# Substitutions in a minibinder against a DUF3127 protein

The starting design was a helical minibinder of 93 residues, and its target was a DUF3127 domain-containing protein from Bacteroidota.

Target sequence: MALEIEGILQQVLPEVNGTSKTGNPWVKQDFVIETTEDQYPKKVNFSLWGDKVADFKQYTTGDKIKVSFNLESREYNGRWYTEARAWKVELVDNNGFVGGAGNQSSDIPSIPASPLLPSDNGTDDLPF

Starting binder: SEEEEMRRAEQILARMIFLAEILAEVYGPDMTPRELRELADYYSDMMAVAHDRRLSPRQKLAEARRIQAEFDRWHKRAVARVERLRARRRRSQ

Structure prediction before any mutation:
């Protein structure tokens, strides 16, 4: 059964990575969201593994995201531990902005932008 | 089927990784440097198999089960040693 929750990306913890004895790499990214529709917002911690970590770098604190995850608990020494492991993260579009990316030119297929975000700042200093 | 083998392999790996994280939290403070390195090595092996796209579902399941057998034996020894250490400390206080 698919579990999904939306929230504001509050914290991106340091990436953890390593290599097996045979040289095979791995990577894990933890992050925290704060729920958006509760009278008392809650923080939820997720772990994300593998190639989805590279995709996650496109998000920044303050983005509203939807997280798809697995939830599992395990008992150890009389205490229950719970993990939430994300397998997909998506940006939530607040306005259904203009196919963003393009600009006013909605001539796209667009492209992206979608002016609502001044944070688009970073892109214009891009490529140099 | 290959789907079932992949799903089972992923389940085994995820559960082992989660257990390793719990053991690091619960017992890590009293593990020796060697035990901590061995735990980290198991963790890295588990994570690497979970990430390895080159393995077929059958190969991934076989690797998952091999690591599971080794890790289960290792961690039971490590936990028993730490528990004996903690018991001795309680008697000394």
């Amino acid at each position: 059964m698919a579990l999904e929750i939306e929230g504001i990306l509050q914290q991106v913890l340091p990436e953890v990575n390593g290599t097996s004895k045979t040289g095979n790499p791995w990577v894990k990214q933890d992050f925290v969201i704060e729920t958006t529709e509760d009278q008392y917002p809650k923080k939820v911690n997720f772990s994300l593994w593998g190639d989805k970590v590279a995709d996650f770098k496109q998000y920044t604190t303050g983005d509203k995201i939807k997280v798809s995850f697995n939830l599992e608990s395990r008992e150890y020494n009389g205490r229950w531990y719970t993990e939430a492991r994300a397998w997909k993260v998506e940006l939530v579009d607040n306005n259904g902005f203009v196919g963003g990316a393009g600009n006013q030119s909605s001539d796209i297929p667009s492209i992206p932008a979608s002016p609502l975000l001044p944070s688009d700042n970073g892109t214009d200093d891009l490529p140099f | 089927s290959e789907e079932e083998e992949m799903r089972r392999a992923e389940q085994i790996l995820a559960r082992m990784i989660f257990l390793a994280e719990i053991l690091a939290e619960v017992y890590g403070p009293d593990m020796t440097p060697r035990e901590l390195r061995e735990l980290a090595d198991y963790y890295s092996d588990m994570m690497a198999v979970a990430h390895d796209r080159r393995l077929s579902p059958r190969q991934k399941l076989a690797e998952a089960r091999r690591i599971q057998a080794e890790f289960d034996r290792w961690h039971k020894r490590a936990v028993a040693r730490v528990e004996r250490l903690r018991a001795r400390r309680r008697r000394s206080q």

Two binder helices lay against the target's strands. On helix 1, F18 rested on the target's S73, R74, Y81, T82 and E83, while L19, I22, L23 and Y27 gathered around target Y76. The binder's R15 and E21 formed salt bridges with target E72 and K28, respectively. On helix 2, Y43, S44, M47 and H51 surrounded target W26.

Each variant was made from the best design so far, the incumbent, and compared with it. All structures and binding effects here were computed, and none was measured.

## F18->S + I22->V

F18->S + I22->V was predicted to impair binding severely. The binder's F18 had covered the patch around target R74 and E83, and its I22 had touched target Y76 and Y81. The variant could not be placed reliably, plausibly because the smaller side chains buried too little surface.

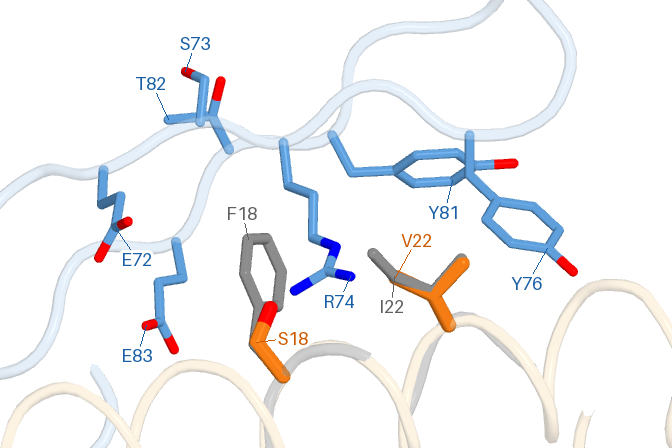
F18->S + I22->V overlaid on the earlier pose near target R74, Y76 and Y81, with old side chains gray, new ones orange and target residues blue. These views use one predicted model apiece and draw its polar contacts as dashes; a bond that most other predictions lack is treated as absent in the text.

## I17->M + A48->L

I17->M + A48->L came out far behind in the prediction. Binder I17 had leaned on target W49, and binder A48 on target N24. Leucine may have been too large for the alanine's space, but no dependable model of the complex emerged to show it.

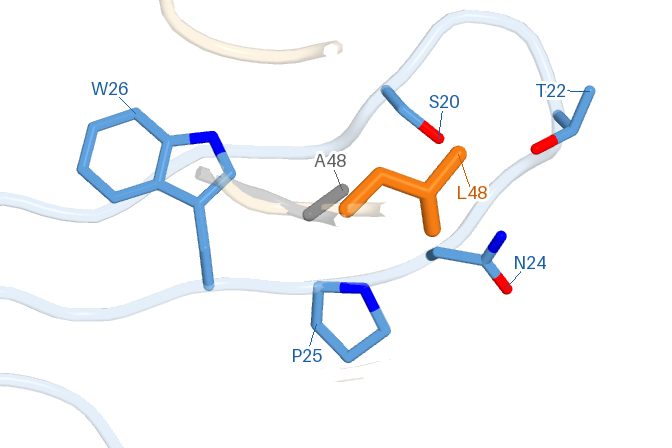
A48->L overlaid on the earlier pose, beside target S20, N24 and W26.

## A14->Y + I17->W

A14->Y + I17->W was expected to reduce affinity sharply. The binder's A14 had only grazed target W49, E83 and R85, with its I17 also against that tryptophan. Two large rings may have overcrowded this corner, though the variant's position was too uncertain to tell.

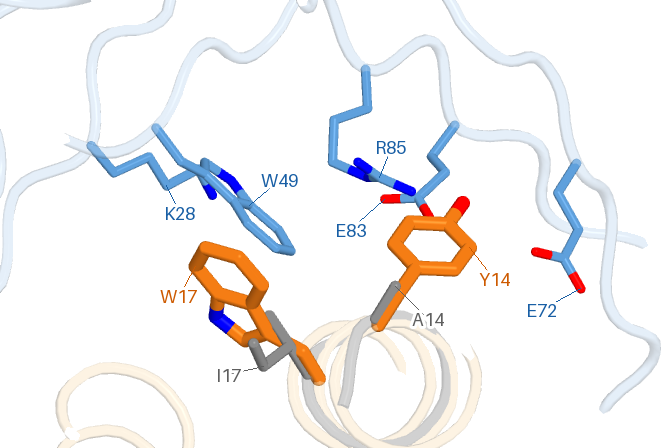
A14->Y + I17->W overlaid on the earlier pose, near target W49, E83 and R85.

## A40->R + S44->D

A40->R + S44->D was predicted to improve binding, and it replaced the starting design as incumbent. Where alanine had made no lasting contact, R40 reached the backbone of target N17 with a hydrogen bond. D44 kept serine's hydrogen bond to target W26 and also touched target T19. Nearby, binder D45 gained a salt bridge with target K21. Either substitution, or both, may have helped seat helix 2.

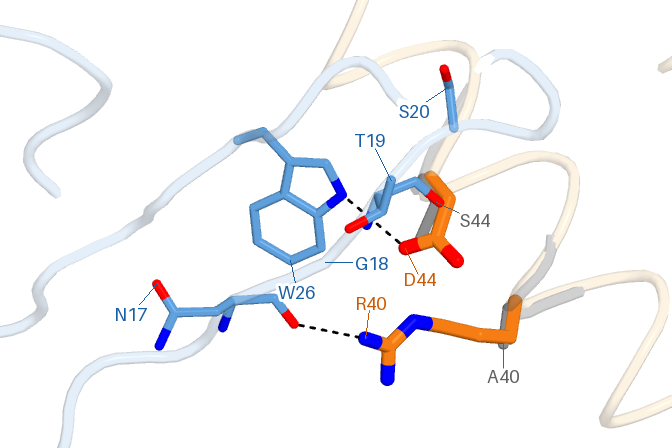
A40->R + S44->D with target N17, T19 and W26.

## E21->L + E25->D

E21->L + E25->D was predicted to be deleterious. The new D25 formed a salt bridge with target R79 and a hydrogen bond to target Y81. However, L21 gave up the salt bridge to target K28 and merely brushed target L126, suggesting that the original charge pair was worth more than the gains.

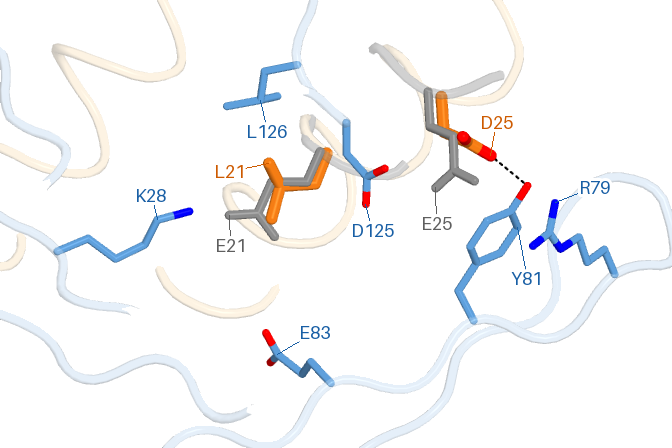
E21->L + E25->D with target K28, R79, Y81 and L126.

## R15->E + F18->Y

With R15->E + F18->Y, the prediction was a strongly destabilized complex. E15 lost arginine's salt bridge to target E72 and lay against target R74 without forming a new one. Y18 hydrogen-bonded to the backbone of target T82 but left target S73. Binder D45 also parted from target K21, so the cost may have spread across both helices.

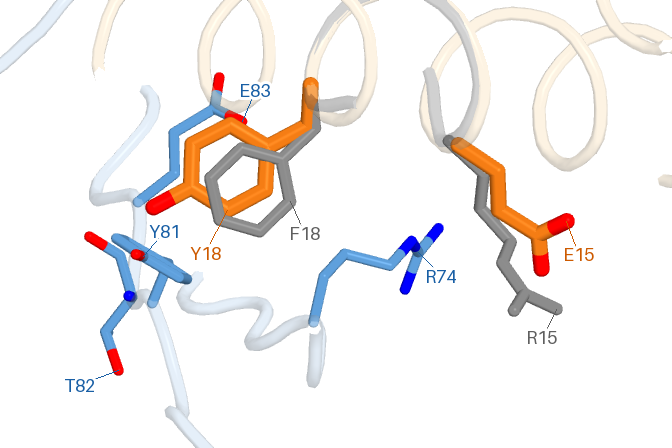
R15->E + F18->Y near target R74, Y81 and T82, with the old binder overlaid on the new pose.

## A14->N + F18->M

A14->N + F18->M was expected to enhance affinity and was carried forward. N14 turned a marginal position into a hydrogen-bonding partner for target E72 and R85. M18 lay across target E72, S73, R74 and E83, and its flexibility may have accommodated the asparagine. Binder R15 lost its salt bridge, while binder E21, L36 and R40 picked up contacts with P127 or F128 in the target's tail.

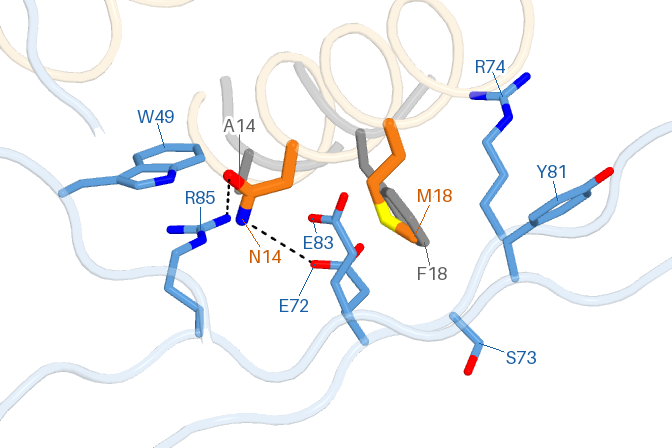
A14->N + F18->M with target E72, R74, E83 and R85.

## D45->Q + M47->I

D45->Q + M47->I was predicted to be strongly deleterious. Neutral Q45 lost the salt bridge and backbone hydrogen bond to target K21. The shorter, branched I47 still met target W26 and W49 but no longer reached target K28, which also lost its hydrogen bond to binder Y43. Both charge and reach may have mattered.

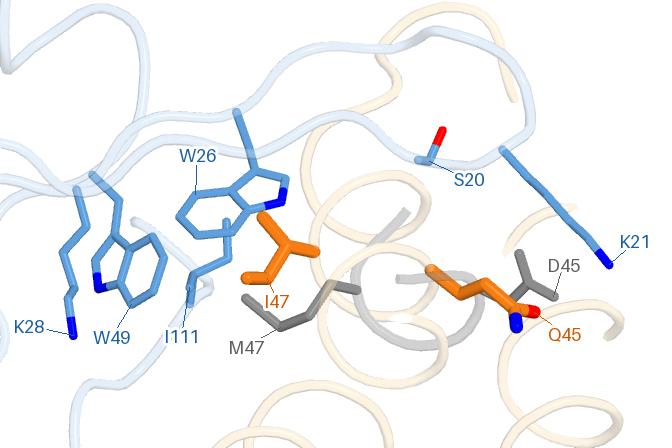
D45->Q + M47->I with target K21, W26, K28 and W49.

## R40->W + Y43->I

The prediction put R40->W + Y43->I far behind the incumbent. Binder R40 had hydrogen-bonded to the target backbone at N17 and P127. Binder Y43 had rested against target W26 and F128 while bonding to target K28. Neither replacement held a lasting contact and the binder shifted, so hydrophobic character alone apparently could not do those jobs.

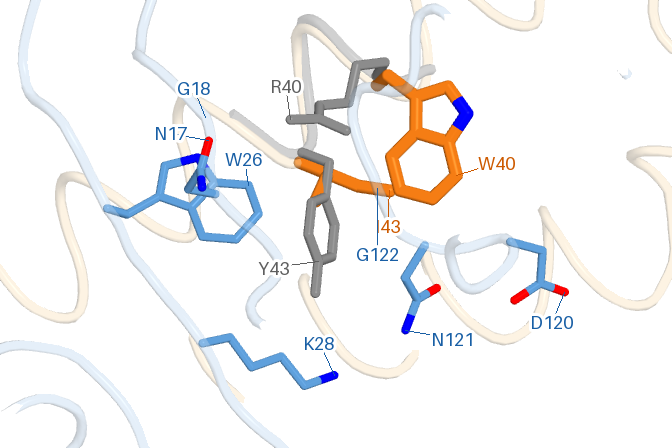
R40->W + Y43->I with target N17, W26 and K28.

## M18->Y + Y43->I

M18->Y + Y43->I was predicted to destabilize the complex greatly, and no trustworthy binding arrangement was found. Isoleucine lacked the ring and hydroxyl that had engaged target W26 and K28, while tyrosine put a rigid ring where methionine had lain against target R74. Both had appeared in earlier unfavorable variants, but neither was tested alone.

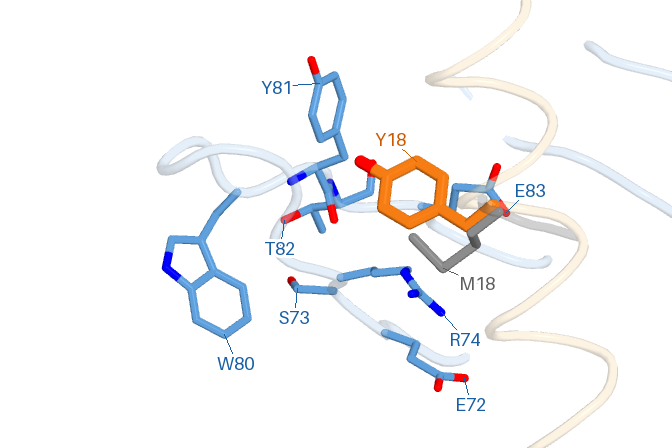
M18->Y overlaid on the earlier pose, near target E72, R74, Y81 and E83.

## R15->Q + I22->Y

R15->Q + I22->Y was expected to reduce affinity. Q15 made hydrogen bonds to target E72, S73 and R74, and Y22 added one to target N77. Yet binder L23 and Y27 both lost contact with target Y76. The larger ring may have displaced its neighbors, costing more in packing than the hydrogen bonds returned.

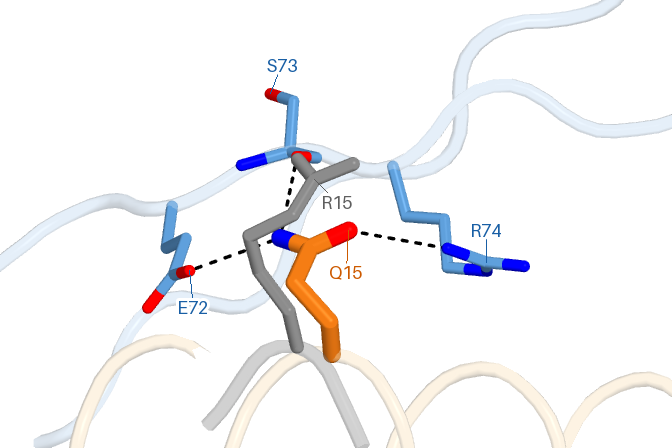
R15->Q with target E72, S73 and R74.

## L23->Y + R40->S

L23->Y + R40->S came out behind in the prediction. Y23 touched target Y76 as leucine had, with no new partner. S40, presumably too short, lost arginine's contacts with target N17, P127 and F128. Helix 1 loosened as well, with its L19 leaving target Y76.

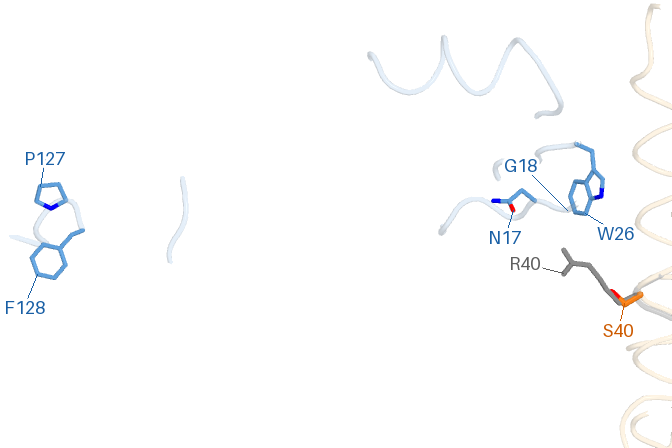
R40->S with target N17, P127 and F128.

## E21->K + M47->G

E21->K + M47->G was predicted to impair binding badly, leaving the binder without a credible placement. Lysine put a positive charge where glutamate had paired with target K28. Glycine removed the side chain lying among target W26, K28 and W49, and it also tends to weaken helices. Either change could have been responsible.

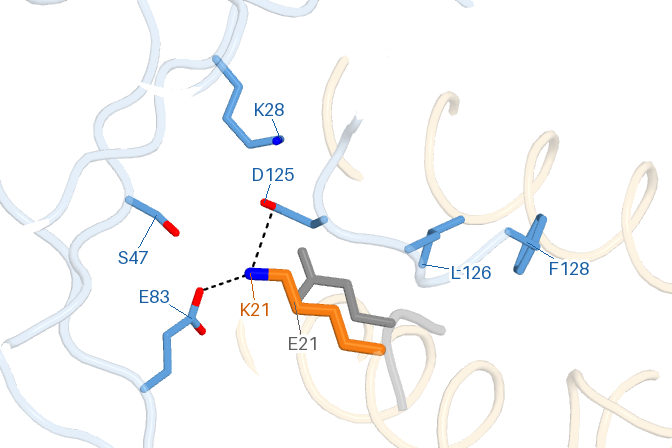
E21->K with target K28, E83 and F128.

## A24->D + D44->E

A24->D + D44->E was expected to reduce affinity steeply. Binder A24 had sat against target P127 and F128, a nonpolar surface that aspartate did not hold. E44 kept its charge but lost the hydrogen bond to target W26, perhaps through its extra length. The binder moved, and its R40 lost its bonds to the target backbone.

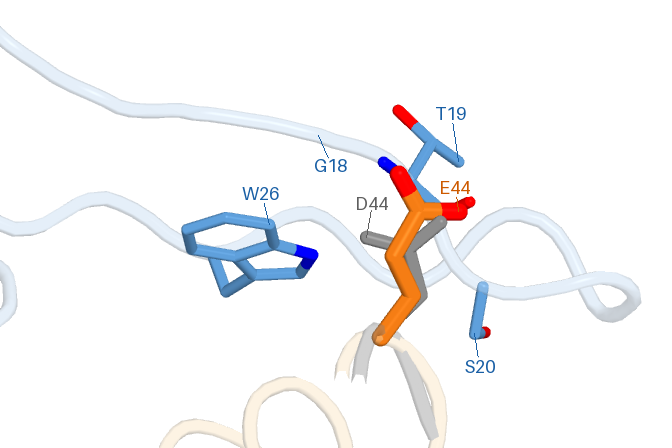
D44->E with target T19, S20 and W26.

## D44->H + R54->L

D44->H + R54->L fell far behind in the prediction. H44 touched target W26 without hydrogen-bonding to it, and L54, in the loop after helix 2, could not replace arginine's bond to target N24. Binder R40 again let go of the target backbone, hinting that its placement depended on D44 one helical turn away.

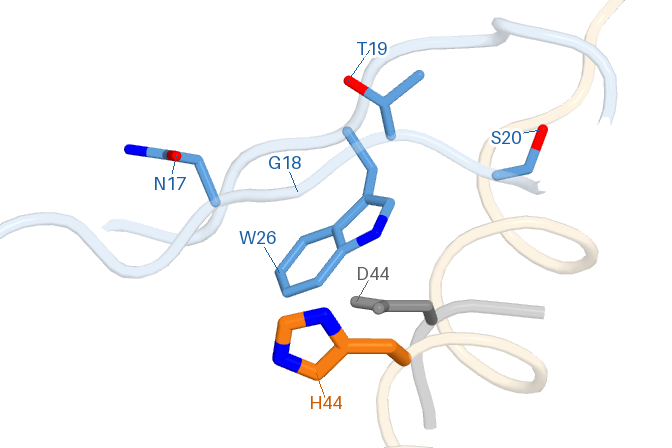
D44->H with target N17, T19 and W26.

## R15->D + H51->Q

R15->D + H51->Q was predicted to stabilize the complex and became the incumbent. Binder R15 had held a positive charge close to target R74, and D15 replaced that repulsion with a salt bridge. Q51 kept histidine's contacts with target W26 and the V27 backbone but lost those with target W49 and G50. Since contacts with target P127 also fell away, the new charge pair seemed the likelier source of the gain, though no variant isolated it.

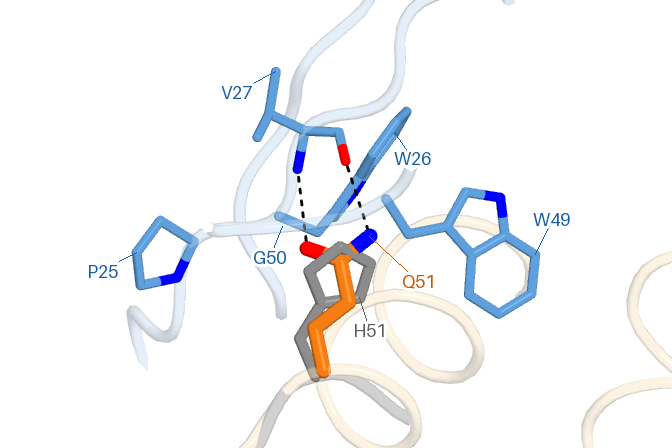
H51->Q with target W26, V27, W49 and G50.

## R40->Y + D44->I

R40->Y + D44->I was predicted to be highly deleterious. Y40 only skimmed target N17, where arginine had bonded to the backbone. I44 lay against target S20 and W26 but had no oxygen to accept the tryptophan's hydrogen bond. Packing again seemed a poor substitute for these polar contacts.

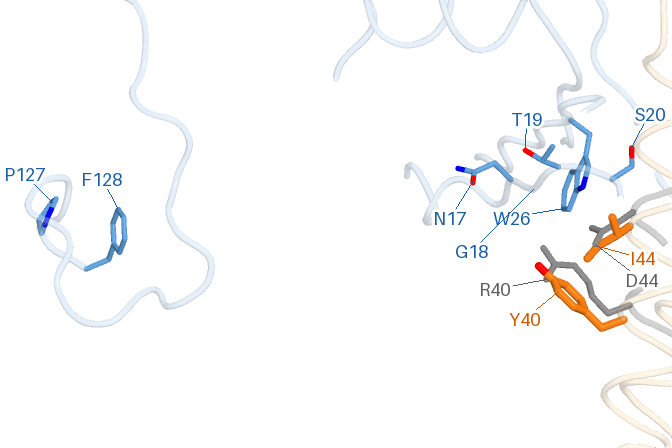
R40->Y + D44->I with target N17, S20 and W26.

## The final design

The best design combined A40->R + S44->D, A14->N + F18->M and R15->D + H51->Q. It came out far ahead of the start in the prediction, with a confidently modelled interface.

Final binder: SEEEEMRRAEQILNDMIMLAEILAEVYGPDMTPRELRELRDYYDDMMAVAQDRRLSPRQKLAEARRIQAEFDRWHKRAVARVERLRARRRRSQ

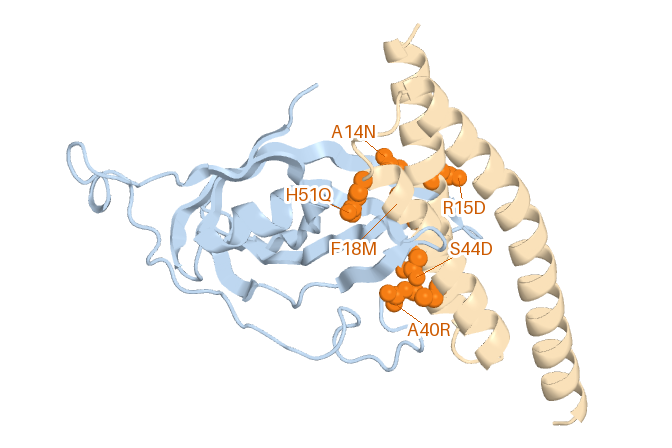
The final complex, with the target pale blue, the binder pale orange and side chains that differ from the start as orange spheres.

## What this target wants from a binder

Because substitutions came in pairs, preferences at single positions remain inferences. On helix 1, the predictions favored a compact polar N14 for target E72 and R85, a short acidic D15 for target R74, and an acidic E21 for target K28. Charge alone was no guarantee, since glutamate at binder position 15 formed no salt bridge in its variant. They also favored medium-sized hydrophobic side chains: I17 on target W49, M18 between target R74 and E83, and L19, I22 and L23 around target Y76.

On helix 2, the favored arrangement centered on target W26. The binder's Y43 supplied a ring and a hydroxyl, D44 a short hydrogen-bond acceptor, M47 a long, flexible nonpolar chain, and Q51 a polar link to the neighboring target backbone. Alongside them, binder R40 reached the backbone of target N17, and binder D45 paired with target K21.

The predictions disfavored variants that added large rings at binder positions 14, 17 or 22, stripped the side chain down at 18 or 47, or removed the acids facing the target's lysines. They also went against every variant that replaced binder R40, Y43 or D44. New hydrogen bonds did not reliably compensate for lost packing or salt bridges.